# A minibinder for a helical face of a HEPN domain-containing protein

A protein surface rich in charged and polar side chains poses an awkward problem: a binder must displace water from groups that are comfortable in it, while finding enough nonpolar surface to pack against. The site on this HEPN domain-containing protein was such a surface, mostly helical, with acids and bases scattered among a few small or aliphatic residues.

Target sequence: MTDTAERAIGEAESWLVSAKDKLGMAENDEAAAIVCCSLAIHAIIRANDAISLKFLRVKATRHDDAPAIFSKLLQQGKLGSENRRFIRLLQKAMSDKSGADYGKKAFHYSEAKKYVEDAEEFVAAVKSLVK

Starting 90-residue minibinder: SSSDDEEKAELADIKDKLKSLLNNFQRMQEMGVSKEEPEDLGDGMLTDMVKEASSKKLKKYVAKAKKAIMKFLKDPSPANLKEAQDLINQ

This is the structural model for those sequences.
């Protein structure tokens, strides 16, 4: 199926809406906190797919490459230096993806809240970058 | 004991995170990303991992891995990469 930066960012926004909805349950429900983190991580990853599609005309075949690809685009001056702060978010999201998706690690409300806040900032930044 | 099982689970999580981080650094090197980027990222994230580890034993393990990974980042040779990988896989 053909993928585009516009499709990827639209899907990232849908993941983010779901993460925000789940966050409302996460304060008193540990399973909801884990799911919330998983949804936010998917939003981050899908937003980064939009970056790859826009600037490299390819979808990364492995999401493990996301922090390195983002770093290279920053170095090339394509993303604006203010977006350097997201490299750590991408690396953290890649490191947490398996634990969140498979329930391998406990995630608490504070982590879920932070992930939703960071995902919202990242998705907004990517929307601006891929226009 | 239950506490031993929890420490084993934490160790496994730490190993996965260290492997993920080292893999990213290798990909940055392959892509020609300047050394300042992985060095800054590594110092920050690995320092936090040492602080967050729940026991002295785990803090010592992460600190050893940090030293080897940072050595690789400052001097990216096959020997330094292997040393970092071996420490993570202990």
């Amino acid at each position: 199926m053909t993928d585009t930066a516009e499709r990827a960012i639209g899907e990232a926004e849908s993941w983010l809406v779901s993460a925000k909805d789940k966050l409302g349950m996460a304060e008193n429900d540990e399973a909801a906190a884990i799911v919330c983190c998983s949804l936010a991580i998917h939003a981050i990853i899908r937003a980064n797919d939009a970056i790859s599609l826009k600037f490299l005309r390819v979808k990364a075949t492995r999401h493990d490459d996301a922090p390195a690809i983002f770093s290279k685009l920053l170095q090339q001056g394509k993303l604006g230096s203010e977006n350097r702060r997201f490299i750590r978010l991408l690396q953290k999201a890649m490191s947490d993806k398996s634990g969140a998706d498979y329930g391998k690690k406990a995630f608490h409300y504070s982590e879920a809240k932070k992930y939703v806040e960071d995902a919202e900032e990242f998705v907004a930044a990517v929307k601006s970058l891929v226009k | 004991s239950s506490s031993d099982d929890e420490e084993k689970a934490e160790l496994a999580d730490i190993k996965d995170k260290l492997k993920s981080l080292l893999n990213n650094f290798q990909r940055m090197q392959e892509m020609g990303v300047s050394k300042e980027e992985p060095e800054d990222l590594g110092d920050g994230m690995l320092t936090d991992m040492v602080k967050e580890a729940s026991s002295k034993k785990l803090k010592k393990y992460v600190a050893k891995a940090k030293k080897a990974i940072m050595k690789f980042l400052k001097d990216p040779s096959p020997a330094n990469l292997k040393e970092a990988q071996d420490l993570i896989n202990q």

The binder met the site through its first two helices and the loop between them. In each round, a script made replacements in the running best, and the variant was compared with that design. All structures and binding outcomes were computed, and none was measured. Residues below belong to the binder unless marked as the target's.

## Round 1: K to R at position 17, E to P at position 37

The variant came out far behind in the prediction, with no reliable placement on the target. K17, on the first helix, had formed a salt bridge with target D96, and E37, on the second, with target R84. Arginine kept its position's charge, whereas proline removed one and may have distorted the helix.

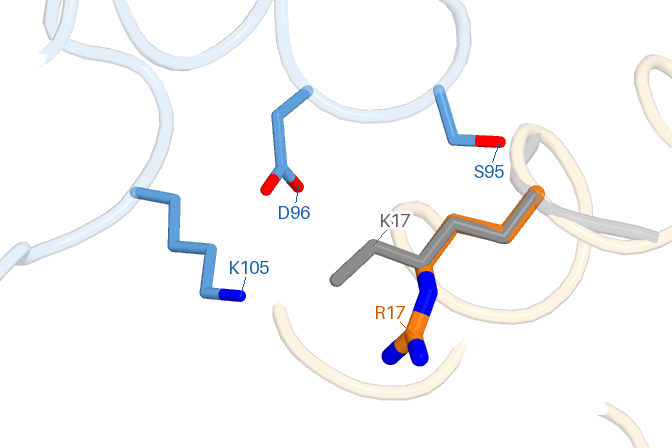
K to R at position 17, overlaid on the earlier pose near target S95, D96 and K105, with the old side chain gray, the new orange and target residues blue. Dashes in these pictures mark polar contacts in a single prediction; a bond that most other predictions lack is treated as absent in the text.

## Round 2: L to V at position 21, E to D at position 36

This pair was expected to give a weaker binder. On the first helix, V21 still packed against target Q91, while D36, on the second, lost a marginal contact with target R84. The backbone hydrogen bond from loop residue G32 to target Q75 also disappeared. Shorter side chains may have loosened the fit.

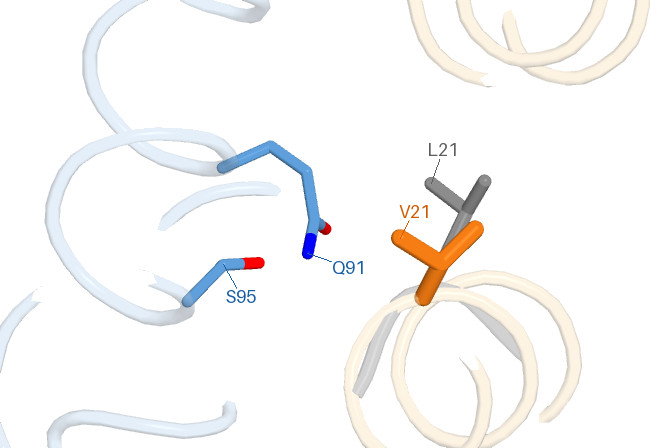
L to V at position 21, beside target Q91 and S95.

## Round 3: D to M at position 40, L to E at position 41, G to M at position 44

The prediction put this design far behind and could not dock it convincingly. All three positions lay on the second helix. D40 had paired with target R84, L41 had packed against target R88 and Q91, and G44 had grazed target R88. Losing a salt bridge and putting charge into a packing position were both plausible costs.

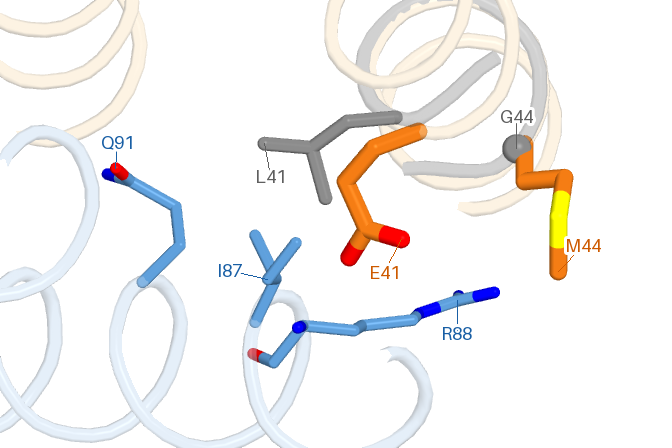
L to E at position 41 and G to M at position 44, overlaid on the earlier pose near target I87, R88 and Q91.

## Round 4: M to R at position 28, L to S at position 41

A much weaker binder was expected, and no dependable complex emerged. M28, on the first helix, had covered target A68, whose methyl group offers nothing to a charge. Serine was probably too short and polar to replace the packing of L41.

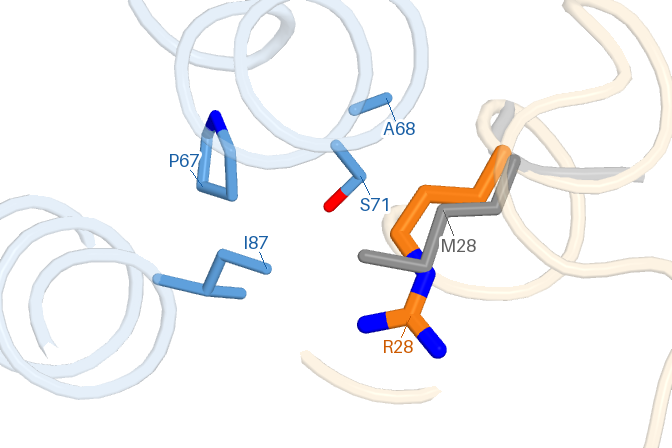
M to R at position 28, overlaid on the earlier pose near target P67, A68, S71 and I87.

## Round 5: L to I at position 21, S to P at position 34

These replacements came out behind in the prediction. I21 still lay against target Q91, but in the loop, P34 merely packed on target Q75 where S34 had made a backbone hydrogen bond. Proline has no backbone NH to donate. G32 also lost its bond to target Q75, and N24 traded one with target Q91 for one with the backbone of target D64.

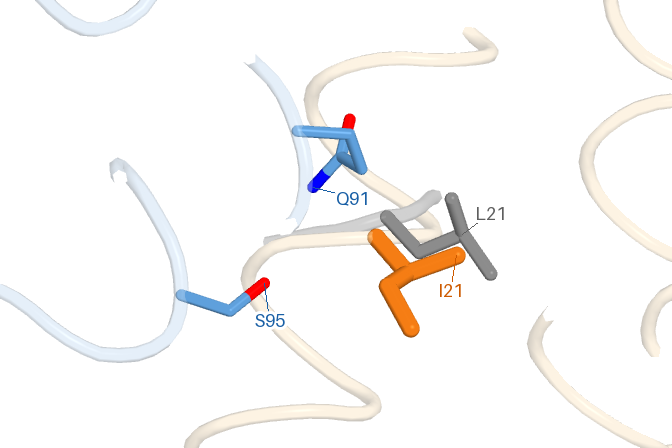
L to I at position 21, beside target Q91 and S95.

## Round 6: R to N at position 27, G to T at position 32, M to Q at position 45

The variant fell far behind in the prediction, its position on the target uncertain. Three regions changed at once: the first-helix salt bridge from R27 to target D65, the flexible loop glycine, and the second-helix packing of M45 against target R88, Q91 and K92. Their effects could not be separated.

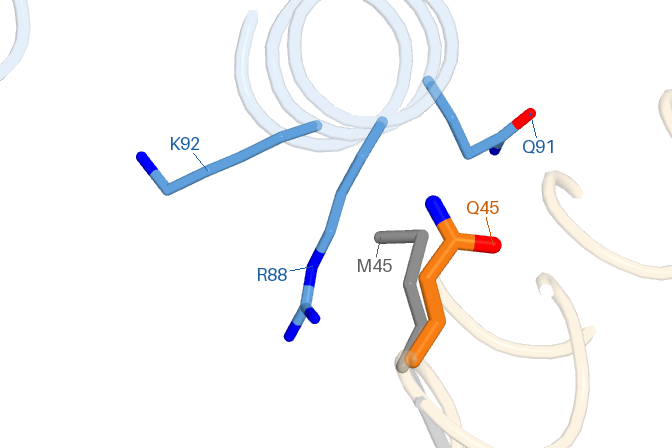
M to Q at position 45, overlaid on the earlier pose near target R88, Q91 and K92.

## Round 7: K to E at position 17, S to Y at position 20

This design was expected to be a far weaker binder and had no trustworthy pose. The charge reversal would have set an acid near target D96. One helical turn along, tyrosine may have been too large for the place where S20 had hydrogen-bonded to target Q91.

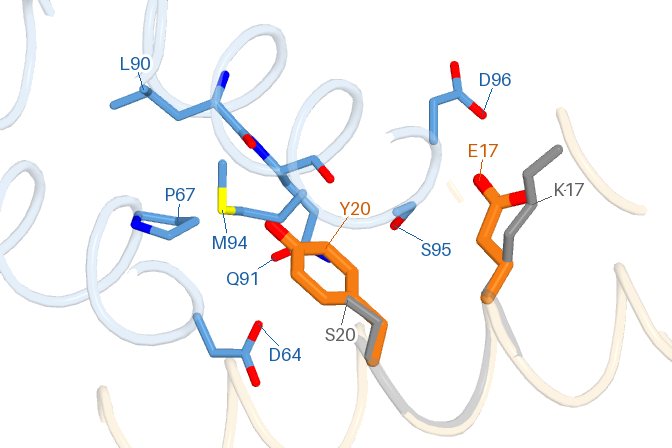
K to E at position 17 and S to Y at position 20, overlaid on the earlier pose near target Q91, M94, S95 and D96.

## Round 8: E to W at position 37, G to Y at position 44, D to T at position 48

The result was far behind in the prediction, without a credible binding arrangement. E37 and D48 had formed salt bridges with target R84 and R88, respectively. Removing both acids and adding two large rings probably left the second helix poorly matched to this basic patch.

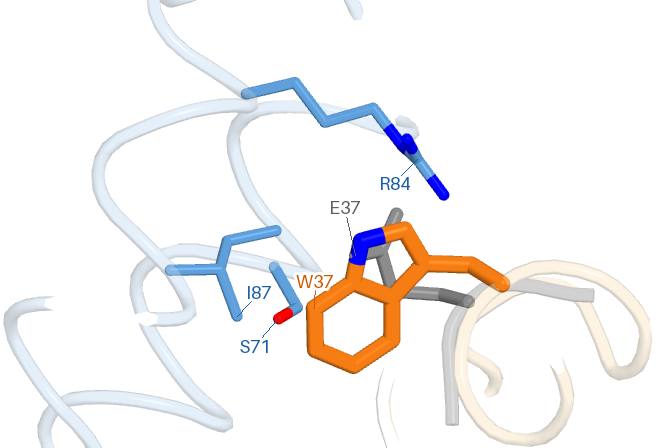
E to W at position 37, overlaid on the earlier pose near target S71, R84 and I87.

## Round 9: N to L at position 24, M to L at position 31

This variant was expected to be a stronger binder and became the running best. On the first helix, N24 had hydrogen-bonded to target Q91 and the backbone of target A68. L24 gave up those bonds and packed against target P67, A68 and Q91, suggesting that nonpolar contact suited this spot. L31 preserved the methionine's packing on target A68 and I69 and its backbone bond to target K72, so it may also have contributed.

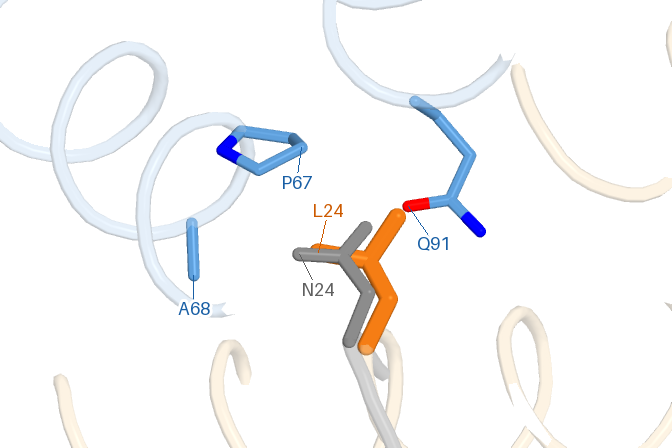
N to L at position 24, beside target P67, A68 and Q91.

## Round 10: D to N at position 13, L to M at position 24

The pair came out behind the new running best in the prediction. Position 13, on the first helix, only brushed target K105 before and after, though neutralizing it may have removed some attraction. M24 kept target P67 and Q91 but lost target A68, and G32 let go of target Q75. Neither replacement could be blamed alone.

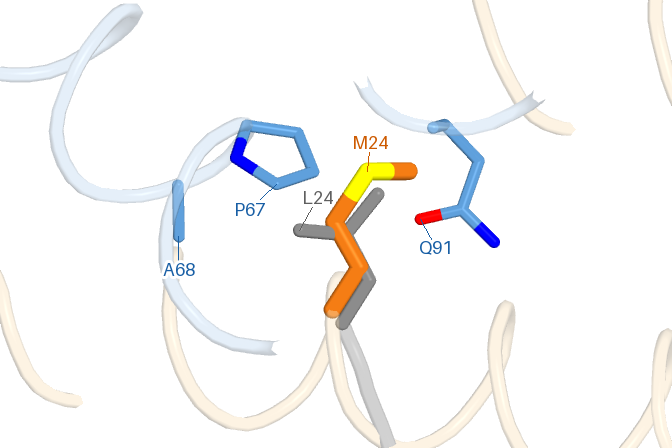
L to M at position 24, beside target P67, A68 and Q91.

## Round 11: V to Q at position 33, G to W at position 44

A far weaker binder was expected, and its modelled pose changed. V33 had packed from the loop against target S71 and K72, whereas Q33 found no lasting partner. W44 lay against target W15, H42, R46 and H63, away from the original site. New contacts for a large ring did not amount to a better interface.

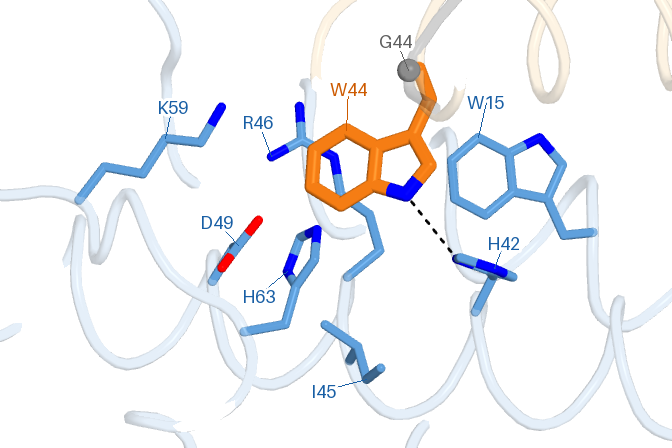
G to W at position 44, with the old binder overlaid on the new pose, near target W15, H42, R46 and H63.

## Round 12: L to R at position 21, L to F at position 31

The prediction left this variant far behind. R21 hardly reached target Q91, against which leucine had packed. F31 added contact with target D65 but lost the backbone bond to target K72. The K17 salt bridge and the G32 hydrogen bond went too, suggesting a disturbance along the first helix and into the loop.

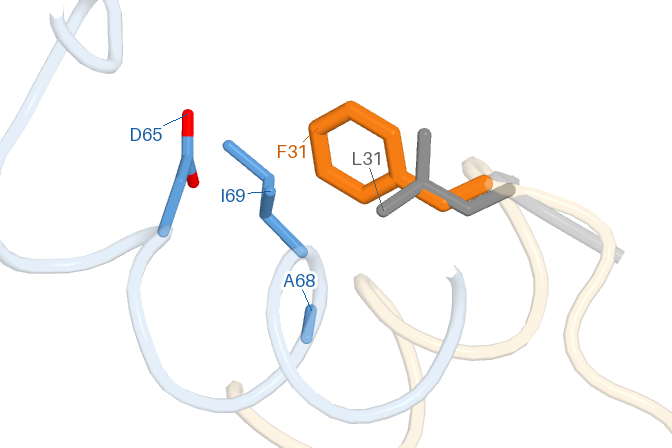
L to F at position 31, beside target D65, A68 and I69.

## Round 13: D to Y at position 13, S to H at position 20, L to G at position 41

These changes were expected to make a much weaker binder, and no reliable pose was found. Rings replaced an acid near target K105 and the small hydrogen-bond partner of target Q91. Glycine removed the side chain that had packed against target I87 and R88, and may also have destabilized the second helix.

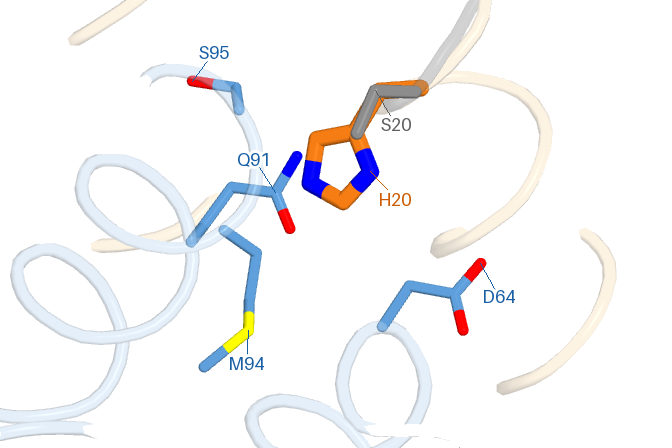
S to H at position 20, overlaid on the earlier pose near target D64, Q91, M94 and S95.

## Round 14: R to Q at position 27, D to F at position 48

The design came out far behind in the prediction and could not be placed with confidence. In the running best, R27 sat near the like charge of target R62, so glutamine might have offered relief. Phenylalanine, however, could not reproduce the salt bridge from D48 to target R88, a plausible source of the loss.

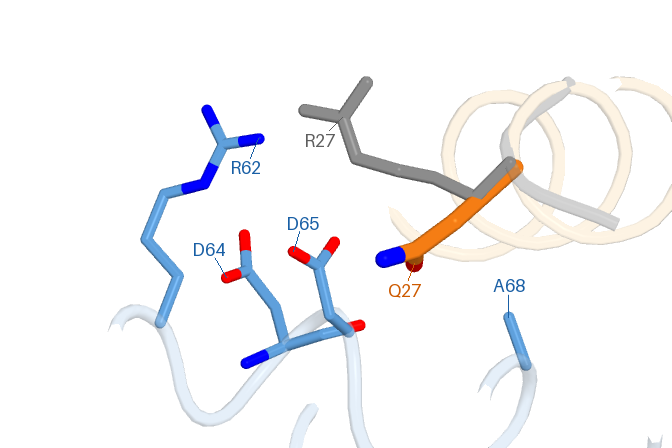
R to Q at position 27, overlaid on the earlier pose near target R62, D64, D65 and A68.

## Round 15: D to N at position 16, V to I at position 33

The prediction put this pair ahead, and both replacements were carried forward. D16, on the first helix, had lacked a consistent partner, but N16 hydrogen-bonded to the backbone of target S95. Unlike aspartate, asparagine can donate such a bond. K17 also gained a bond to target S95. I33 retained the packing on target S71 and K72 with a slightly larger nonpolar group, although L31 lost target I69.

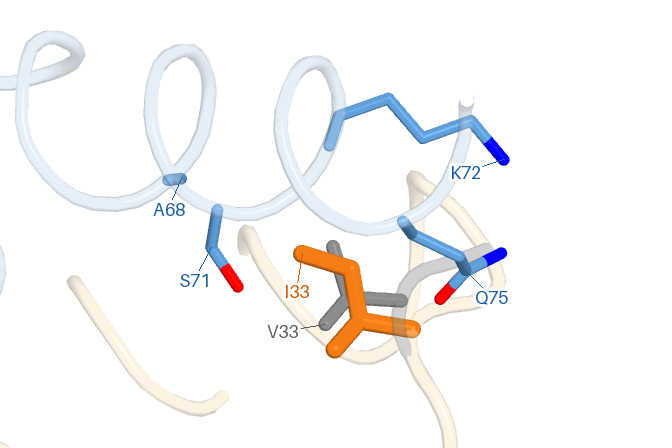
V to I at position 33, beside target A68, S71, K72 and Q75.

## Round 16: K to N at position 17, D to K at position 40

This variant was expected to be a far weaker binder. N17 exchanged lysine's bonds to target S95 and D96 for a hydrogen bond to target Q91. D40 had by now no stable contact, but K40 brought a positive charge against target R84, probably causing repulsion. Despite a new salt bridge from E52 to target R88, L41 lost that arginine and the loop lost both bonds to target Q75.

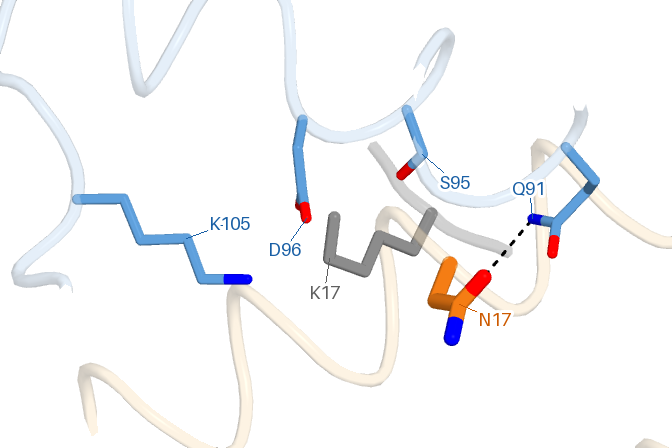
K to N at position 17, beside target Q91, S95, D96 and K105.

## Round 17: K to N at position 17, L to M at position 21, L to M at position 24

Together these came out ahead in the prediction and gave a new running best. N17 again bonded to target Q91, and the positive charge near target K105 was gone. M21 packed on target Q91, and M24 on target P67 and Q91. N16 and S20 gained contacts with target S95, and L31 recovered target I69, though both loop bonds to target Q75 were lost.

Flexible methionines may have let the helix settle differently. N17 and M24 had each appeared in a losing variant, so their value seemed to depend on the accompanying replacements.

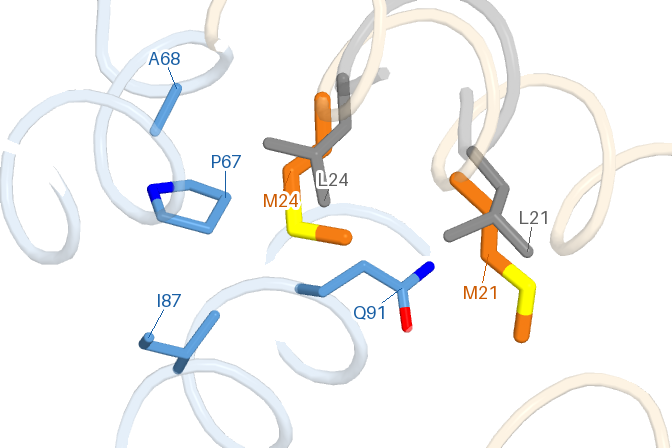
L to M at positions 21 and 24, beside target P67, A68, I87 and Q91.

## Round 18: M to F at position 21, D to F at position 40

A much weaker binder was expected. F21 still packed on target Q91, and F40 packed on target R84, which aspartate had only grazed. The contacts did not explain the decline.

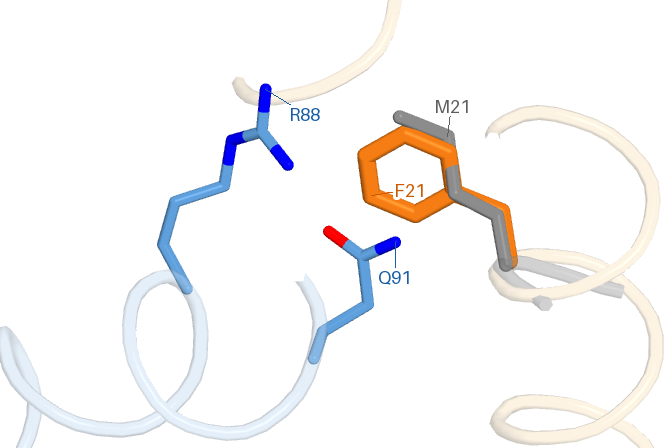
M to F at position 21, beside target R88 and Q91.

## The final design and what this target wants

The overall best came from round 17. It carried N16, N17, M21, M24, L31 and I33, had a confidently modelled interface, and came out far ahead of the start in the prediction.

Final sequence: SSSDDEEKAELADIKNNLKSMLNMFQRMQELGISKEEPEDLGDGMLTDMVKEASSKKLKKYVAKAKKAIMKFLKDPSPANLKEAQDLINQ

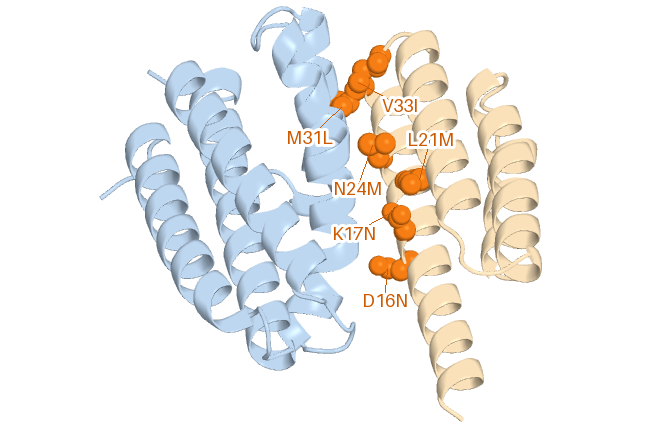
The final complex, with the target pale blue, the binder pale orange and side chains that differ from the start as orange spheres.

The predictions favored a nonpolar, nonaromatic center: M21 against target Q91, leucine or methionine at position 24 against target P67, M28 and L31 over target A68, and I33 against target S71 and K72. On the second helix, L41 and M45 covered target I87, R88 and Q91.

Around that center, they favored small neutral hydrogen-bonding groups at positions 16, 17 and 20, facing target S95 and Q91. The acids D13, E37 and D48 paired with target K105, R84 and R88, respectively, while R27 lay against target D65.

The predictions disfavored variants that added aromatic rings or prolines, put charge into the nonpolar center, shrank L41, enlarged G44 or removed the second helix's acids. Because replacements always came in groups, these preferences describe combinations and do not establish the effect of any single residue.